Substitutions in a minibinder against a TetR C-terminal domain protein

The target was the tetracycline repressor TetR C-terminal domain-containing protein from Micrococcaceae.

Target sequence, possibly a single domain of the protein: MLAGGPAAFARNHRRLLRDHPWAITPLIGRPYPGPDALSIGEAALRILQRAGNTGDPAVAAFSGIVVLNYGWSSFVLAREVAEAATDGGGVRLPPAPAPPEFPLTAAVSGPMNRYGSEGHNELTLKQLLAGIEADSRHLTR

Starting minibinder, 65 residues: MSRKEKKKKLEKAFKNLDNNYDAIEEEYKKLQEFFKSGSDPESEELFDMFLDKFMKVMFDVLFEE

This is the structural model for those sequences.
């Protein structure tokens, strides 16, 4: 597996949004092709092509990675803005236990408290990448 | 603010993008204040050009091994 493949792009994109959280909102609202943005799209599609994805699967993989990172980074940004306004600890607060009417929710209260964490972001990314790899195996061989 | 003044601010922001990543957020905030009085199509186009140049500057980060 190439070290610079889709996983590296996805993690680099996540890092870029974390280093430049101001960019999340304007970039989500402006999915337009400019000459420089086309260069990024071309390079990302080339990475996906080398991994065995072309056509609709490649576009789905590219857009899925980008949308996943925007979504998680938006949650993190919203929590950081709320934290800055309160001068308190992190936005991450222990949830109250779910009422007994919601046993599945109660069973995952711990994982739900970690929602938006780096660990869950990485887990969802790994799940997406596994799906992308499954598609590339079907198309490549 | 006139189109000439808007263009001058954008050109300065582009120069800073190449030389000072820490200033990028500050330049964006200045552009947001500039757009605050109501977006018009010209201001949106200039802002799109700024964001496209930001993505060009970040190309190496996106495809770093």
């Amino acid at each position: 597996m190439l070290a610079g493949g889709p996983a590296a792009f996805a993690r680099n994109h996540r890092r870029l949004l974390r280093d430049h959280p101001w960019a999340i909102t304007p970039l989500i609202g402006r999915p337009y092709p400019g000459p420089d943005a086309l260069s990024i799209g071309e390079a990302a599609l080339r990475i996906l092509q080398r991994a065995g994805n072309t056509g609709d699967p490649a576009v789905a993989a590219f857009s899925g990675i980008v949308v996943l990172n925007y979504g998680w980074s938006s949650f993190v940004l919203a929590r950081e803005v709320a934290e800055a306004a309160t001068d308190g600890g992190g936005v991450r607060l222990p949830p109250a236990p779910a009422p007994p009417e919601f046993p599945l929710t109660a069973a995952v209260s711990g994982p739900m408290n970690r929602y938006g964490s780096e660990g869950h972001n990485e887990l969802t990314l790994k799940q997406l990448l596994a799906g992308i790899e499954a598609d590339s195996r079907h198309l490549t061989r | 603010m006139s189109r000439k003044e808007k263009k001058k601010k954008l050109e300065k922001a582009f120069k800073n993008l190449d030389n000072n990543y820490d200033a990028i957020e500050e330049e964006y905030k200045k552009l947001q204040e500039f757009f605050k009085s109501g977006s018009d199509p010209e201001s949106e186009e200039l802002f799109d050009m700024f964001l496209d140049k930001f993505m060009k500057v970040m190309f190496d980060v996106l495809f770093e091994e």

Every structure here, and every gain, loss or tie in binding, is a computational estimate rather than a measurement.

1. With L51Y/K53H/F59I/F63R, the predicted complex seemed more loosely bound than with the starting binder, which remained the reference, meaning the best design so far. On the binder's third helix, L51 had rested against target R30, K53 had formed a salt bridge with target D36, and F59 had touched target I40. F63 had filled a hydrophobic patch of target F9, I40, A43, A44 and I47. The new binder could not be placed reliably. Arginine plausibly suited that patch poorly, but its effect was not isolated.

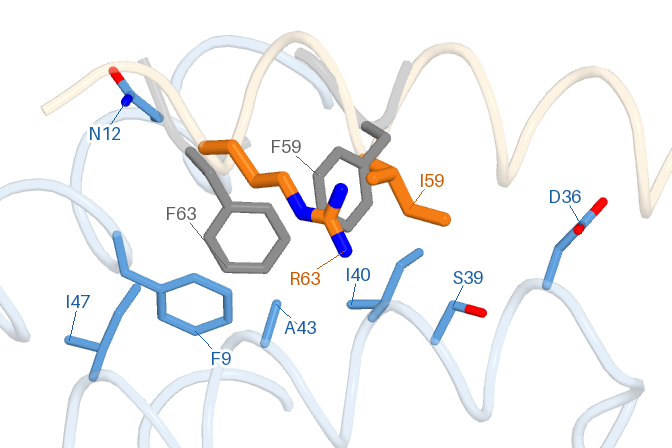
F59I and F63R near target F9, I40, A43 and I47, with old side chains in gray, new ones in orange and target residues in blue. Only one of the repeated predictions is pictured each time, with dashes for its possible hydrogen bonds; the text goes by what most predictions agree on, which may be fewer bonds.

2. After F54Y, predicted binding appeared reduced. F54, on the binder's third helix, had lain against target W22 and L27, and the tyrosine version found no dependable binding position. The added hydroxyl may have been costly to bury between these largely nonpolar side chains.

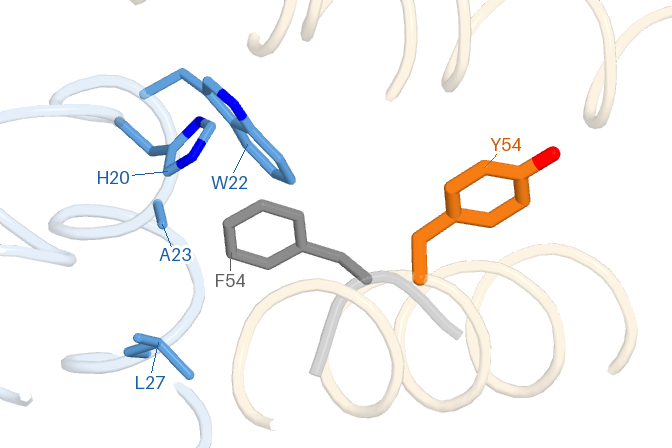
F54Y with target H20, W22, A23 and L27.

3. L51Y alone seemed to hurt computed binding. Leucine had leaned on target R30, whereas with tyrosine the binder's placement became uncertain, perhaps because the ring was too bulky. This substitution could therefore have contributed to the result of design 1.

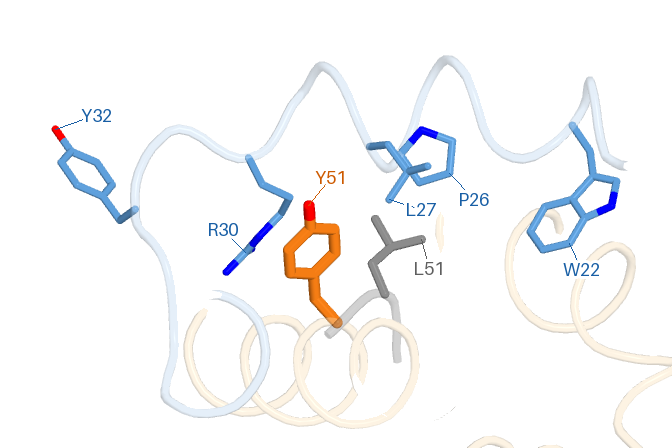
L51Y with target P26, L27, R30 and Y32.

4. Relative to the reference, E65N was predicted to leave complex formation about the same, and it was not kept. Neither glutamate nor asparagine made a lasting target contact from the binder's last position, so the charge there seemed dispensable.

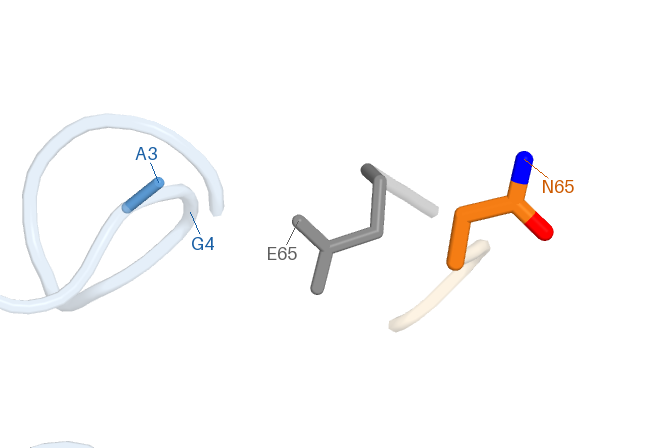
E65N beside target A3 and G4.

5. The binder with F47Y was a stronger predicted hit and became the reference. F47, on the third helix, had lacked a consistent partner, but tyrosine settled against target R30. A ring with a polar tip can suit arginine's flat, charged end. Contacts also appeared farther away, between binder Y21 and target L16 and H20, and between binder M58 and target I40, so the benefit may have extended beyond the site.

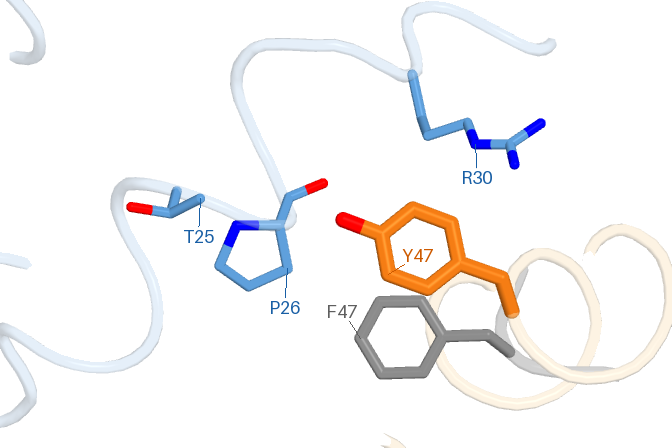
F47Y with target T25, P26 and R30.

6. With D52E, the modelled complex seemed more loosely bound. On the binder's third helix, D52 had touched target G34 and D36 and hydrogen-bonded to the backbone of D36 and A37. Glutamate touched target Y32 and D36 but lost those bonds while staying near D36's negative charge. The longer side chain apparently kept the repulsion without the compensation.

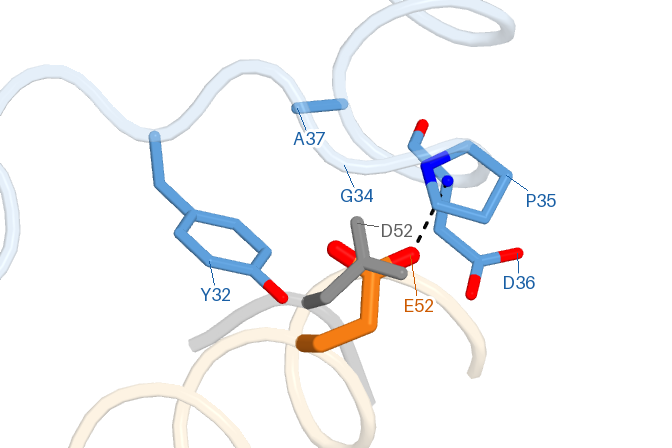
D52E with target Y32, G34, D36 and A37.

7. After E65M, predicted binding fell sharply. In this reference, binder E65 hydrogen-bonded to the backbone of target G4, and with methionine no reliable complex emerged. Since asparagine had been tolerated earlier, the tail may have needed polarity more than charge, although the contacts did not explain so large a drop.

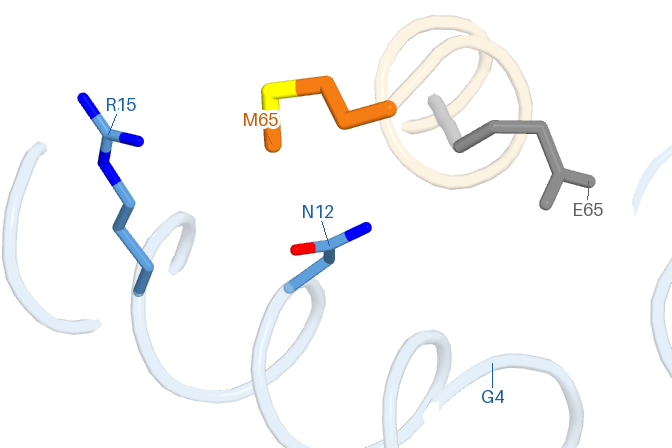
E65M with target G4, N12 and R15.

8. E25Q/Y28W/F54L/M55H seemed to help computed binding, and all four substitutions were carried forward. On the binder's second helix, Q25 stayed against target W22, while the larger W28 kept target W22 and P26 and added T25. On the third helix, L54 held target W22 and L27 but gave up A23, and H55 met the same target residues as methionine: L27, D36, A37 and I40. Among other shifts, binder L62 gained target L16 as binder Y21 lost it. No single substitution could be credited, but position 54 evidently did not require a ring.

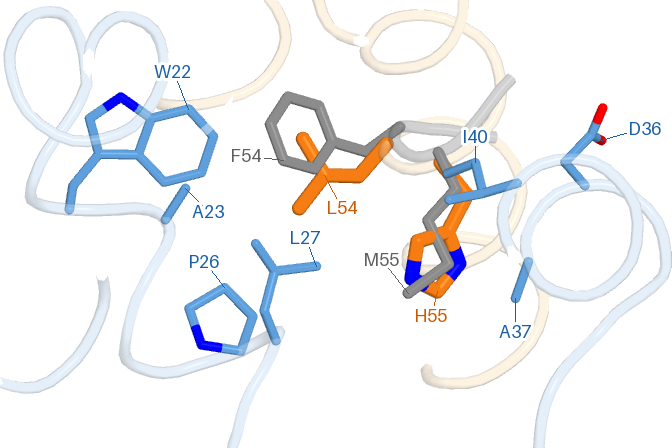
M55H and F54L with target W22, L27, D36, A37 and I40.

9. Compared with the new reference, L51I was predicted to disfavor complex formation. Both isomers touched target P26 and R30, so the local contacts offered little explanation. Elsewhere, binder L62 lost target L16 and binder D52 gained target G34. Isoleucine branches closer to the backbone and may have shifted how the helix sat. Together with L51Y, this suggested a site sensitive to shape.

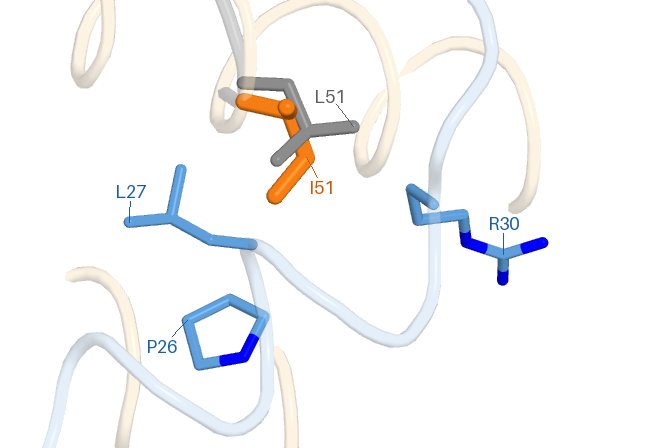
L51I with target P26, L27 and R30.

10. The binder carrying I24L/V61T was a stronger predicted hit and took over as the reference. L24, on the second helix, kept isoleucine's contact with target W22. T61, on the third, stayed against target L16 but lacked valine's backbone hydrogen bond to target N12. Meanwhile, binder F50 gained target W22 and binder L51 gained target Y32. Better packing across the face may have outweighed the lost bond, though neither substitution was tested alone.

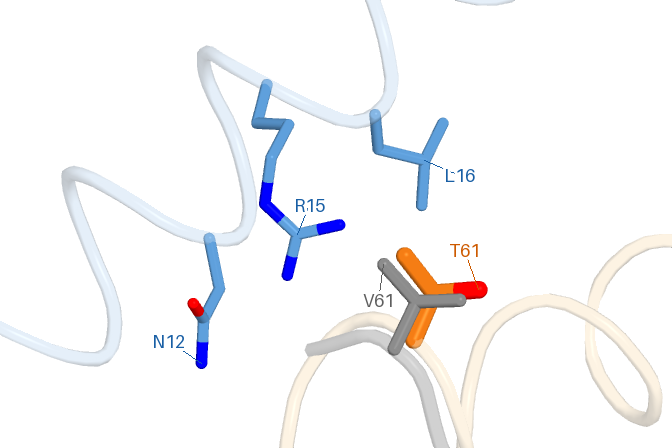
V61T with target N12, R15 and L16.

11. With Y21V, the modelled complex seemed far more loosely bound. From the binder's second helix, Y21 had reached target L16 and H20, whereas valine touched H20 and W22. The binder also gained contacts at target P33 and G34 while losing others at T25, P26 and R30. The large ring may have helped set the angle of the whole binder.

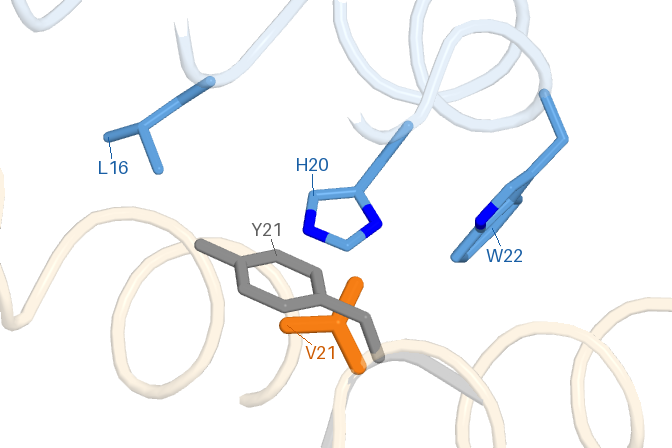
Y21V with target L16, H20 and W22.

12. After D52E on the current reference, predicted binding appeared unchanged, and aspartate stayed. This time both residues touched target Y32, P35 and D36, and both hydrogen-bonded to the D36 backbone despite the nearby like charge. Keeping that bond was a plausible reason for the difference from design 6.

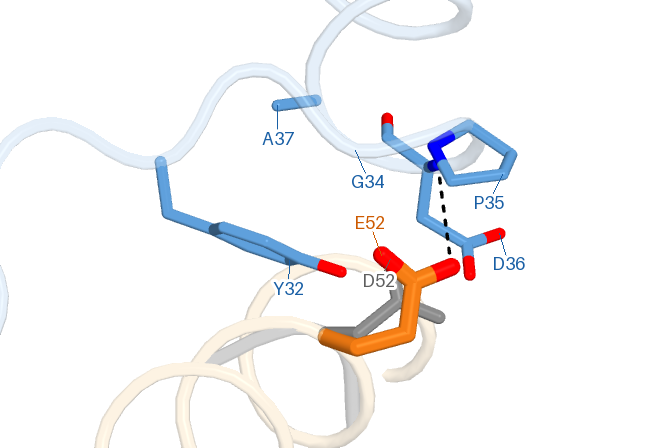
D52E with target Y32, P35 and D36.

13. Q25H/Y47F/H55L/F59G seemed to hurt computed binding. H25 still touched target W22, and F47 kept target P26 and R30 but lost tyrosine's hydrogen bond to the P26 backbone. L55 traded target D36 for L27 while retaining A37 and I40. F59 had covered target S39, I40 and A43, but glycine only grazed I40. The missing hydroxyl, the missing ring and glycine's tendency to destabilize helices were all possible causes that this design could not separate.

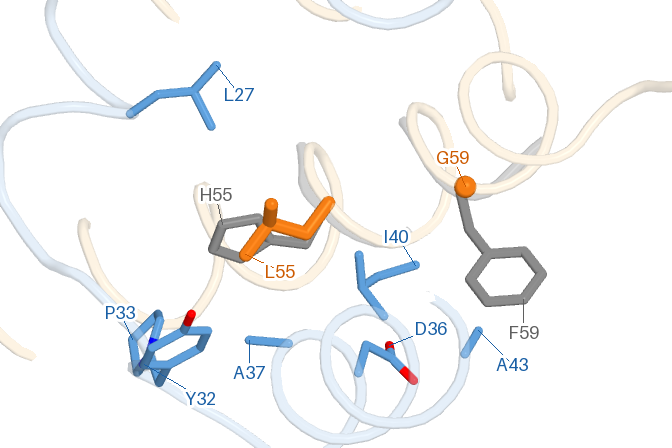
H55L and F59G with target L27, D36, A37, I40 and A43.

14. Against the same reference, D52E/L62I was predicted to disfavor complex formation. E52 kept its bond to the target D36 backbone, though its packing shifted toward G34. Near the end of the binder's third helix, I62 retained target F9, H13 and L16 and the backbone bond to N12, but no longer reached I40. Because D52E alone had been neutral on this reference, the loss pointed to L62I, by itself or in combination.

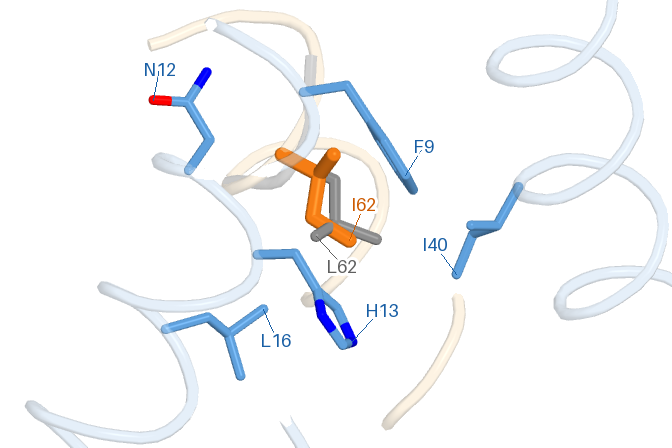
L62I with target F9, N12, H13, L16 and I40.

15. The binder with F59Y was a comparable predicted hit, so phenylalanine stayed. Both rings lay across target S39, I40 and A43. Unlike position 54, this site seemed to accommodate a hydroxyl, though it gained nothing from it.

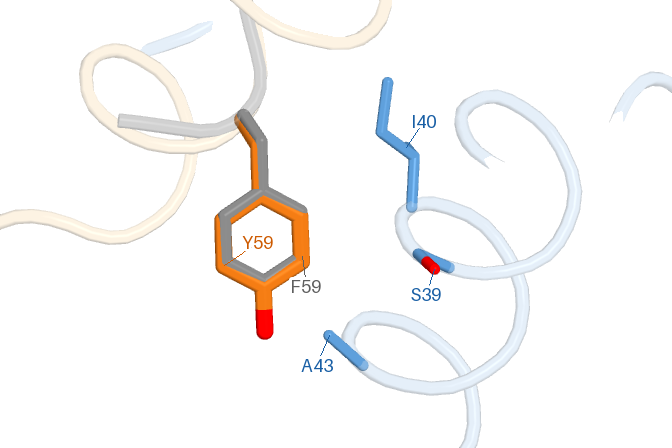
F59Y with target S39, I40 and A43.

16. With E64Q, the modelled complex seemed about as tightly bound, and the reference stood. E64, in the binder's tail, had formed a salt bridge with target R15, while glutamine only brushed target N12. Salt bridges on flexible, water-exposed segments often contribute little, which may have been the case here.

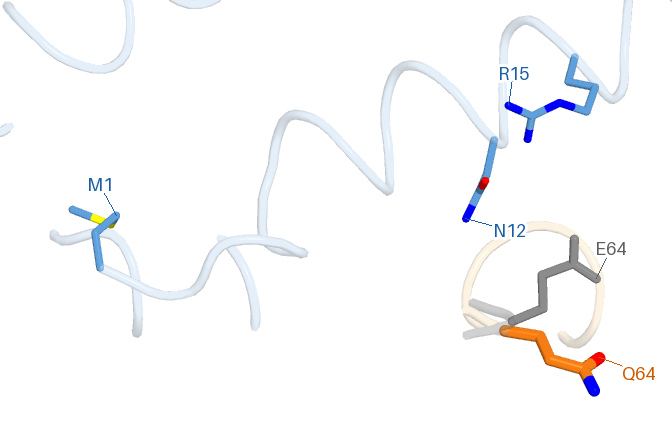
E64Q with target M1, N12 and R15.

17. After F14I, predicted binding appeared improved, making this design the reference. Position 14 lay on the binder's first helix, where neither residue had a persistent target contact. The one new contact was elsewhere, between binder D48 and target R30. Isoleucine may have adjusted the packing of the binder's own helices, but the contacts did not establish a cause.

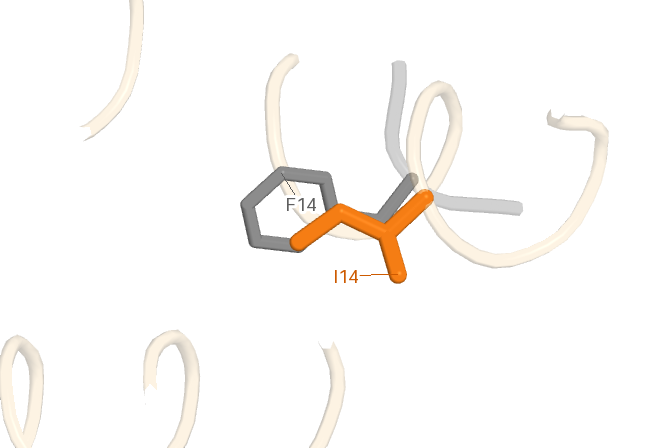
F14I, with no target residue near enough to be drawn.

18. Relative to that reference, D52E was predicted to leave complex formation essentially unaffected and was not adopted. Glutamate added target Y32 to aspartate's contacts with P35 and D36, keeping both the backbone hydrogen bond and the nearby like charge. As in design 12, the extra length seemed acceptable when that bond survived.

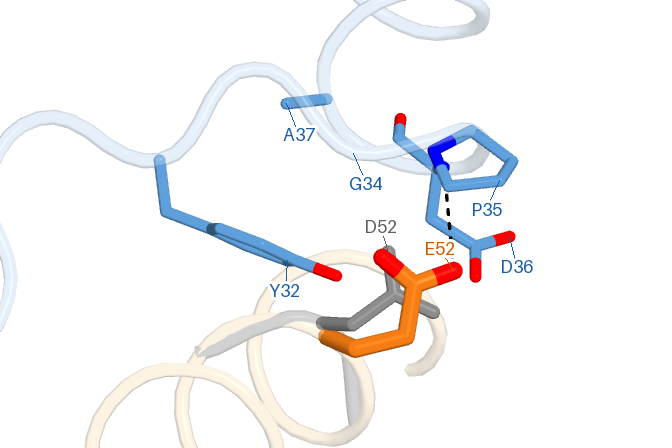
D52E beside target Y32, P35, D36 and A37.

The best binder overall was design 17, which carried F14I/I24L/E25Q/Y28W/F47Y/F54L/M55H/V61T. It was predicted to bind far better than the starting design, with a confidently modelled interface.

Final sequence: MSRKEKKKKLEKAIKNLDNNYDALQEEWKKLQEFFKSGSDPESEELYDMFLDKLHKVMFDTLFEE

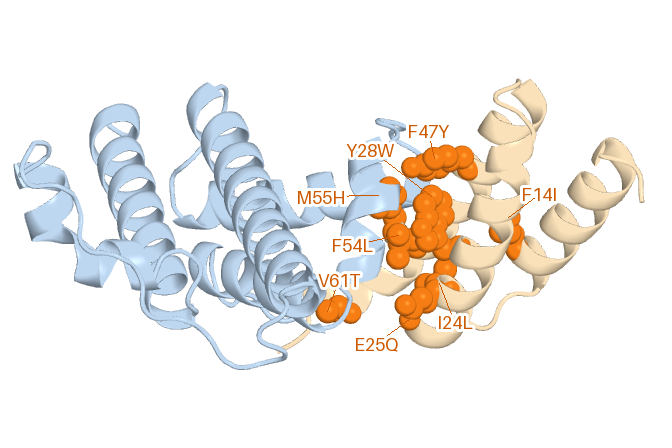
The whole final complex, with the target in pale blue, the binder in pale orange and side chains that differ from the start as orange spheres.

For this target, the predictions favored a largely hydrophobic face on the binder's third helix. Binder F59, L62 and F63 covered the patch around target F9, I40 and A43, with either phenylalanine or tyrosine acceptable at 59. Binder L51, L54 and M58 gathered around target L27, and H55 lay against target D36, A37 and I40. From the second helix, L24, Q25 and W28 met target W22, while position 21, beside target H20, strongly preferred tyrosine to valine. Away from the interface, isoleucine was favored over phenylalanine at 14.

The favored polar contacts involved the target's backbone. Binder Y47 bonded to target P26 while resting on R30, and binder D52 bonded to target D36, where glutamate was at best equal. The charges at binder positions 64 and 65 each seemed optional. The predictions argued against tyrosine or isoleucine at 51, tyrosine at 54, and especially valine at 21 and methionine at 65. Glycine at 59, isoleucine at 62 and arginine at 63 also looked worth avoiding, though each was seen only alongside other substitutions.